# Editing a nanobody against acylphosphatase

The target is acylphosphatase from Enterobacteriaceae: MAIDTPSGVQLRIRGKVQGVGFRPFVWQLAQQLRLHGDVCNDGDGVVVRLLEEPSQFIAALYQDCPPLARIDSVEHASLIWERAPTDFAIRQSAGGAMTRK

The starting nanobody, numbered sequentially along its chain: EVKLVESGGGLVQPGGSLRLSCAASGFTFSLASMGWYRQTPGKQRDLVADISRSGRIMYGDSVKGRFTISRDNTKNTVYLQMNSLKPEDTAVYYCAAVIEGYTYHMYWGQGTQVTVSS

Computed backbone of the complex, before any changes:
């Protein structure tokens, strides 16, 4: 039912954010902030999808960024969830490498 | 250019109060999330309080019930009312903004010193 498809936000985080513990870091922030959605790597950065408004999450990303990581940019786009997420999950790398970006 | 200018810091006795202000310019204030952070020497910068563009507020655990964040979008200013101050609140307090442009960016002020001492 269309009324069960809440809007949210997709964030694309670029920089030195792969292979440096960034996804577990994102997961931990989401737990602390009680956020819902997921995080994965793809060929173009770390992608975080959130049900909630992202500004407090973004503040925490910059504040608590792991020492081996570097955030160069945080892009955003509107997202329509097919179903509201009930938790925050780490997902395996997205299949973005199989598509043109 | 984005500017955040803190004021209102100073020396105060335990149990006292201070009100911090952060005057903002160079962006559309009503569309930004604003916050206060603090740092003591040798420690990480900690969240004190954060207020979203829609008015959603978070506090750090150690300040809940004593500090109040607010914003006045007509004056492009965010405030931190600090009551029942303790020596442990001694720190440099920083204003911060999360601004939604083409990408999200976070900006910091220069900081204002708050010292709680007899």

All structures here are computer models, and every effect on binding is predicted from them, not measured.

## The CDR3 and CDR2 loops

Problem: Nanobody Val98 rests against target Ser55, Ile58 and Ala59, and nanobody Glu100 against target His76. What comes of changing Val98 to Gln and Glu100 to Leu?

Solution: By the model, this candidate is far less likely to bind, so the start remains the reference, our best design so far. No reliable pose emerges. Polar glutamine may suit the small, largely nonpolar patch poorly, but either edit could be responsible.

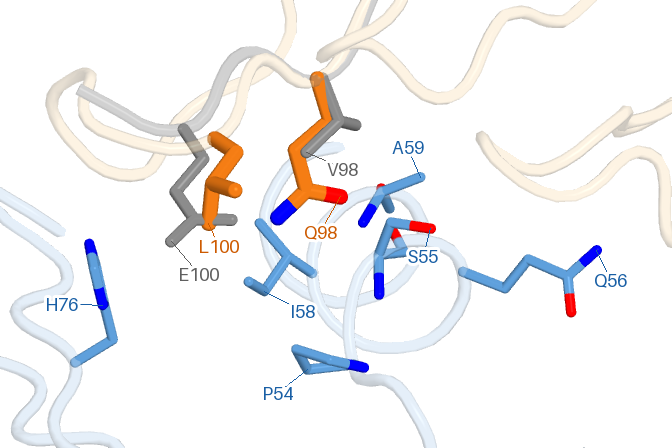
Val98 to Gln and Glu100 to Leu on the earlier pose, old side chains gray and new orange, with target residues including Ile58 and His76 in blue. Throughout, dashed lines are the polar contacts of just the one model drawn; a bond that most other predictions lack is treated as absent in the text.

Problem: Nanobody Ser52 grazes target Glu53 and Ser55, while nanobody Arg56 grazes target Glu53 and Gln56. What about Ser52 to Thr with Arg56 to Lys?

Solution: The model finds this candidate more likely to bind, and it becomes the reference. Thr52 settles against target Gln56, which Lys56 only brushes. Threonine's extra methyl may improve the fit, though neither edit is tested alone.

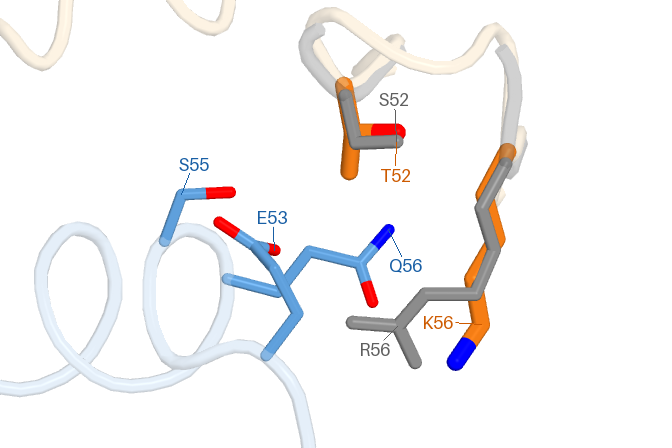
Ser52 to Thr and Arg56 to Lys beside target Glu53, Ser55 and Gln56.

Problem: Nanobody Met58 lies against target Leu33 and Gln56. How does Met58 to Arg fare?

Solution: Binding becomes far less likely in the model, with no dependable pose. A charged group probably makes a poor neighbor for the target's leucine.

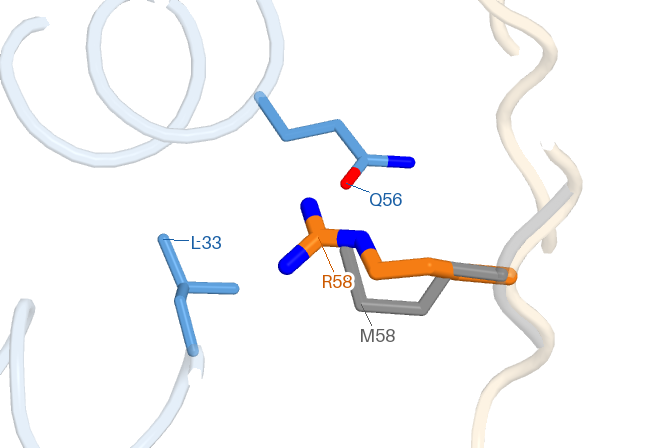
Met58 to Arg on the earlier pose, near target Leu33 and Gln56.

Problem: Nanobody Tyr104 nestles among target Leu11, Pro54, Ile58, Val74 and His76, with backbone hydrogen bonds to target Tyr62 and Val74. What if Tyr104 to Leu accompanies Glu100 to Leu, beside target His76?

Solution: The candidate is predicted to be far less likely to bind, and its placement is uncertain. Leucine may underfill the ring's pocket, although the Glu100 edit could also matter.

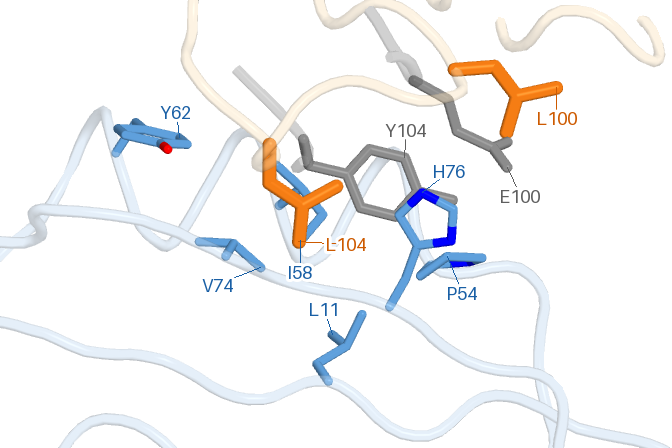
Tyr104 to Leu and Glu100 to Leu on the earlier pose, near target Leu11, Val74 and His76.

## Around the target's Ser55 and Gln56

Problem: In CDR1, nanobody Ser33 forms a hydrogen bond with target Ser55. What does Ser33 to Ala do?

Solution: It makes binding more likely, by the model, and joins Thr52 and Lys56 in the reference. Alanine loses the bond and only skims Ser55, so these contacts do not explain the gain.

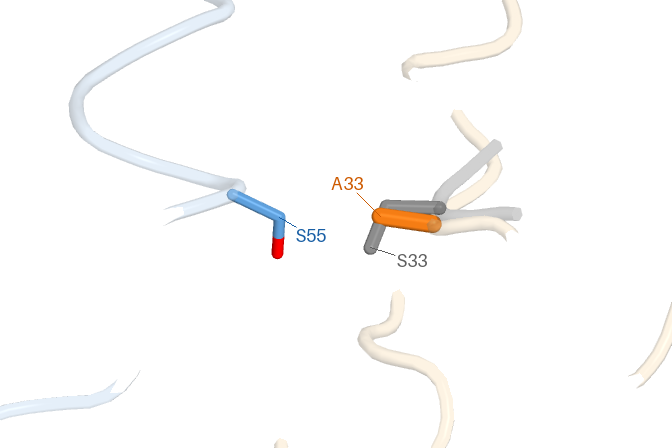
Ser33 to Ala beside target Ser55.

Problem: Nanobody Asp50 touches target Gln56 and now hydrogen-bonds to it, while nanobody Val98 meets the same helix. What follows from Asp50 to Ile with Val98 to Leu?

Solution: The model rates the pair far less likely to bind and cannot place it reliably. Isoleucine's side chain cannot hydrogen-bond, and leucine may crowd the helix; either could account for the drop.

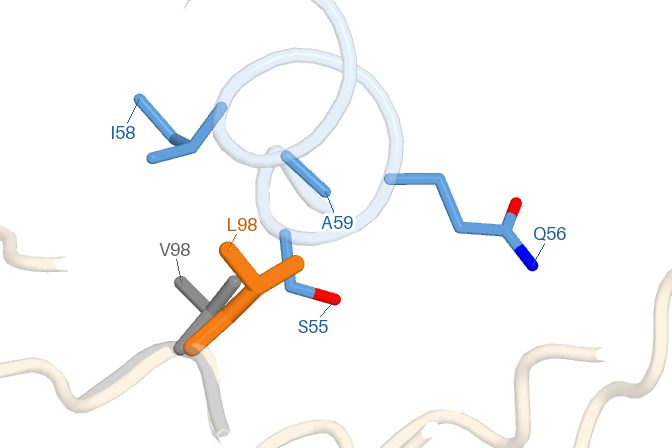
Val98 to Leu on the earlier pose, near target Ser55, Ile58 and Ala59.

## Across the target's helix and strand

Problem: Nanobody Ile57 hardly reaches target Gln56, whereas nanobody Tyr104 fills the pocket between helix and strands. How do Ile57 to Trp and Tyr104 to Phe perform?

Solution: This candidate is far less likely to bind, by the model, and has no clear pose. The missing hydroxyl or tryptophan's bulk could be the cause.

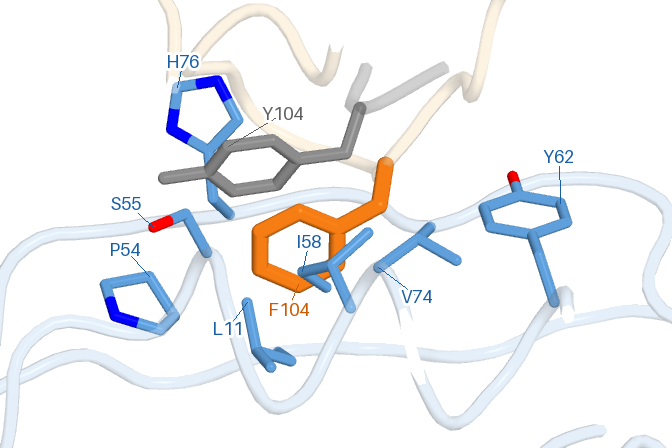
Tyr104 to Phe on the earlier pose, near target Leu11, Pro54 and Ile58.

Problem: Nanobody Glu100 now hydrogen-bonds to target His76, and nanobody Thr103 lies along target Val74 and Glu75. What about Glu100 to Tyr with Thr103 to Tyr?

Solution: Predicted binding is far less likely, with no settled arrangement. Two large rings may be hard to accommodate here, and glutamate's hydrogen bond may be missed.

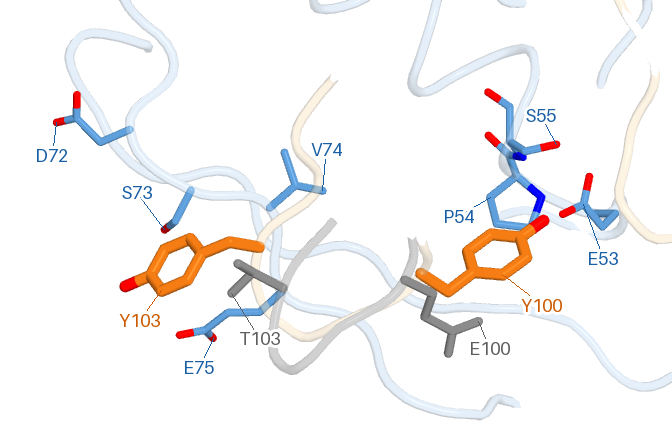
Thr103 to Tyr and Glu100 to Tyr on the earlier pose, near target Pro54, Val74 and Glu75.

Problem: Nanobody Ile57 brushes target Gln56, and nanobody Met58 covers target Leu33 and Gln56. What happens with Ile57 to Tyr and Met58 to Ser?

Solution: The model makes binding far less likely and offers no trustworthy pose. Serine is probably too short to reach Leu33, though the new tyrosine may contribute.

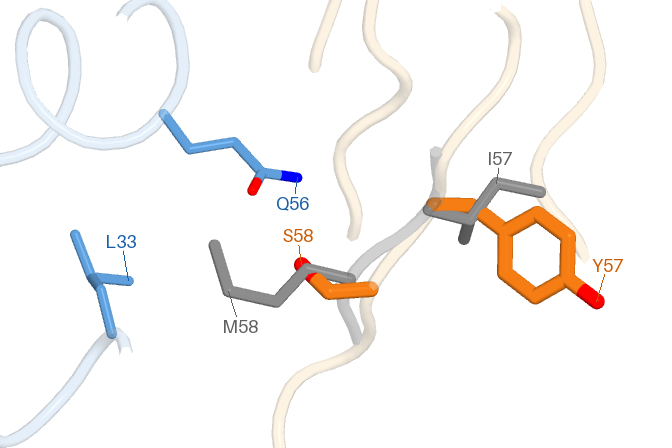
Met58 to Ser and Ile57 to Tyr on the earlier pose, near target Leu33 and Gln56.

Problem: Nanobody Lys56 lightly touches target Gln56, and nanobody Tyr104 occupies the pocket by target Leu11. How does Lys56 to Leu combine with Tyr104 to Leu?

Solution: Together they are far less likely to bind in the model, which leaves the pose unresolved. Both candidates carrying Leu104 lose, suggesting, without isolating it, that the ring matters.

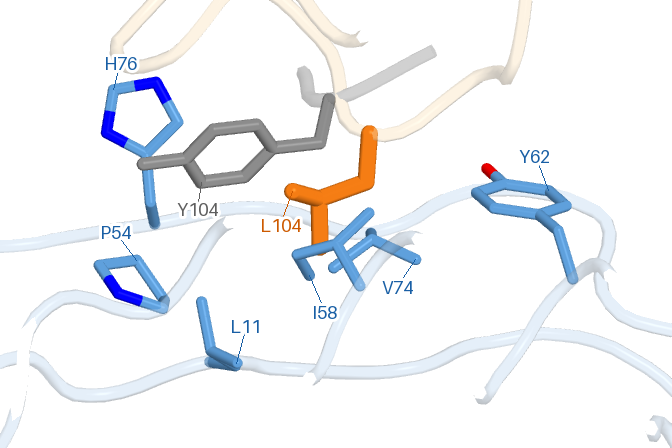
Tyr104 to Leu on the earlier pose, near target Leu11, Ile58 and Val74.

Problem: Nanobody Met58 still contacts target Leu33 and Gln56. With Ala33 now in the nanobody, what does Met58 to Arg do?

Solution: Again the model finds binding far less likely, with no firm pose. The repeat supports a preference for a nonpolar side chain here.

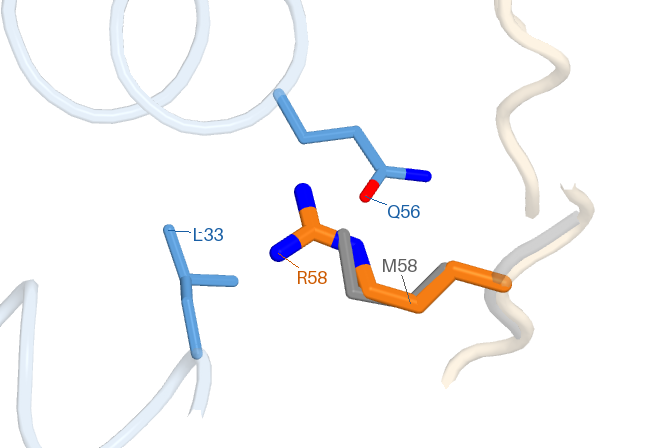
Met58 to Arg overlaid on the earlier pose, beside target Leu33 and Gln56.

Problem: Nanobody Glu100 and Tyr104 both touch target His76. What results from Glu100 to Ser with Tyr104 to Phe?

Solution: By the model, the candidate is far less likely to bind, and its contacts cannot be trusted. Phe104 appears in a second loss, hinting that the hydroxyl matters, but serine may also fall short of His76.

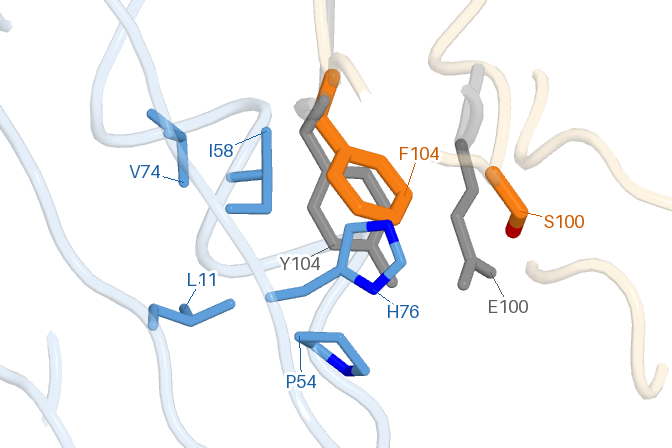
Tyr104 to Phe and Glu100 to Ser on the earlier pose, near target Pro54, Val74 and His76.

## CDR3 beside the target's Tyr62 and Val74

Problem: Nanobody His105 makes only glancing contact with target Tyr62. How does His105 to Phe fare?

Solution: Binding is far less likely, according to the model, and no convincing pose forms. So faint a contact does not explain this; histidine might help shape the loop.

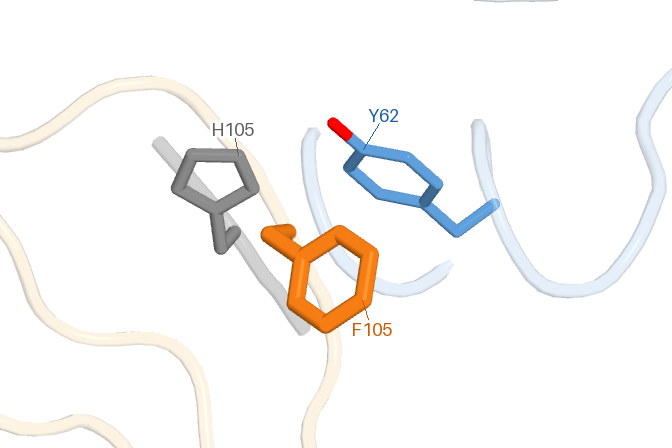
His105 to Phe on the earlier pose, near target Tyr62.

Problem: Nanobody Tyr104 has greasy neighbors in target Leu11, Ile58 and Val74. What about Tyr104 to Glu?

Solution: This edit alone leaves the nanobody far less likely to bind in the model, with no assured placement. Trading a ring for a charge in a nonpolar pocket is probably costly.

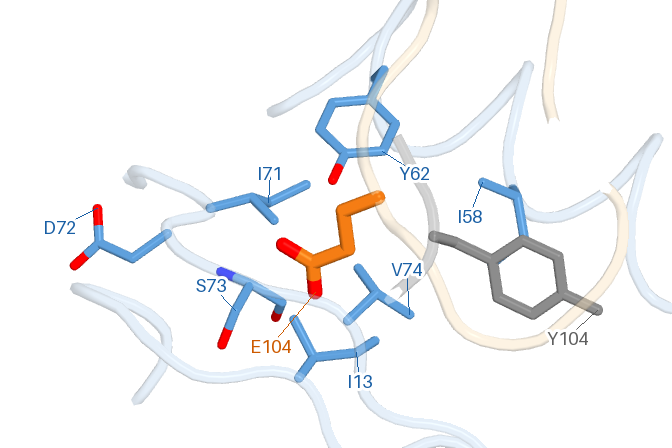
Tyr104 to Glu on the earlier pose, near target Ile58, Tyr62 and Val74.

Problem: Nanobody Thr103 sits against target Val74 and Glu75. What does Thr103 to Ile change?

Solution: The model judges binding far less likely and the pose unreliable. Isoleucine keeps threonine's branching, so small size or polarity probably counts, which also fits the Tyr103 candidate.

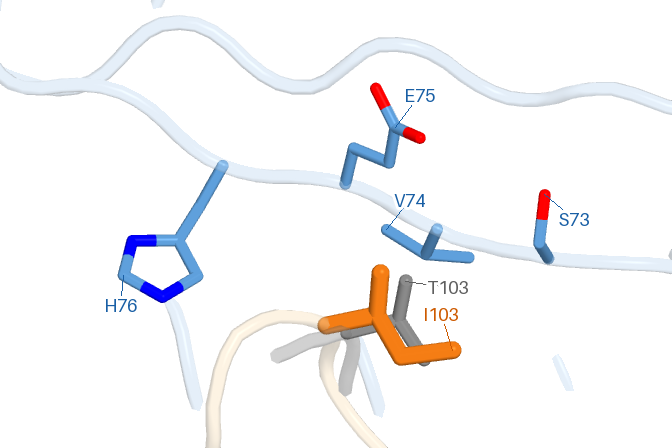
Thr103 to Ile beside target Ser73, Val74, Glu75 and His76.

## Along the helix from the target's Glu53

Problem: Nanobody Asp50 hydrogen-bonds to target Gln56. What is the effect of Asp50 to Leu?

Solution: The candidate is computed to be far less likely to bind, without a clear pose. Like isoleucine earlier, leucine removes a polar partner that Gln56 appears to need.

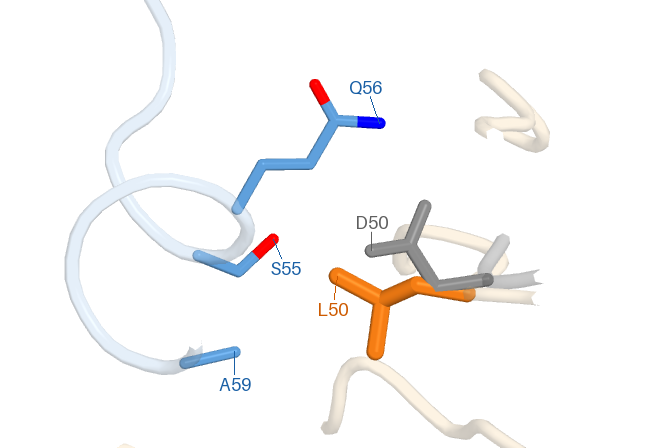
Asp50 to Leu beside target Ser55, Gln56 and Ala59.

Problem: Nanobody Thr52 leans on target Gln56, which nanobody Lys56 just reaches. What about Thr52 to Leu with Lys56 to His?

Solution: Far less likely to bind, says the model, so the reference stands. The pose is uncertain; leucine may be too large here, but histidine's role cannot be separated.

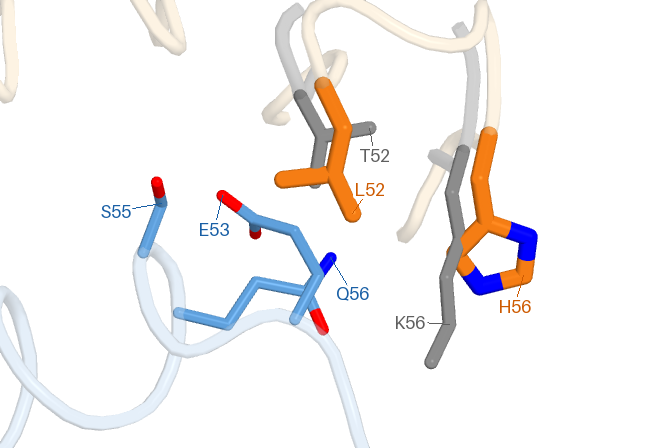
Thr52 to Leu and Lys56 to His beside target Glu53, Ser55 and Gln56.

Problem: Nanobody Ser54 has no consistent target contact, and nanobody Met106 rests on target Ala59 and Tyr62. What comes of Ser54 to Tyr with Met106 to Phe?

Solution: This candidate is more likely to bind, by the model, and becomes the reference. Tyr54 reaches target Glu53, while Phe106 keeps methionine's partners. Either ring may add enough packing to offset the hydrogen bonds lost from nanobody Glu100 to target His76 and from the nanobody's Tyr104 backbone to target Tyr62.

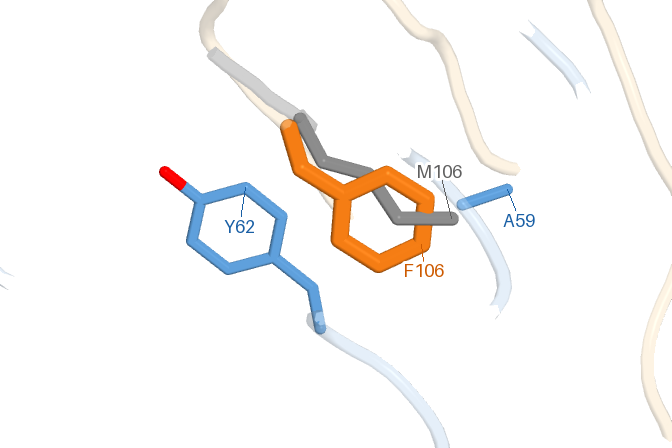
Met106 to Phe beside target Ala59 and Tyr62.

## The whole interface

The best design carries Ser33 to Ala, Ser52 to Thr, Ser54 to Tyr, Arg56 to Lys and Met106 to Phe. The model is confident of its interface and finds it far more likely to bind than the start.

Its sequence: EVKLVESGGGLVQPGGSLRLSCAASGFTFSLAAMGWYRQTPGKQRDLVADITRYGKIMYGDSVKGRFTISRDNTKNTVYLQMNSLKPEDTAVYYCAAVIEGYTYHFYWGQGTQVTVSS

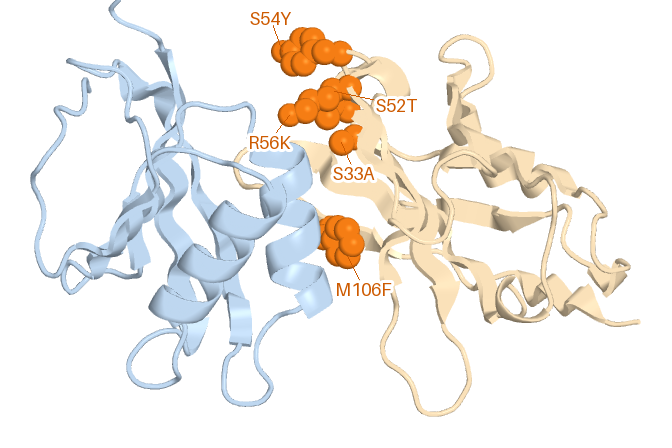
The final complex, target pale blue and nanobody pale orange, with side chains that differ from the start as orange spheres.

In CDR3, the predictions favor tyrosine at 104, its ring in the target's nonpolar pocket and its backbone paired with target Val74. Nanobody Glu100, Gly101 and a small, polar Thr103 follow the target's strand, while compact Val98 and a hydrophobic residue at 106 cover the helix. Framework Tyr37 and Arg45 meet target Gln63.

In CDR2, they favor polar Asp50 and small Thr52 against target Gln56, and nonpolar Met58 against target Leu33. Alanine is preferred to serine at nanobody position 33. Support for Thr52, Tyr54, Lys56 and Phe106 comes only from paired edits.

The single edits show most clearly what the predictions disfavor in the nanobody: arginine's charge at 58, glutamate's at 104, and hydrophobic replacements for Asp50, Thr103 or His105.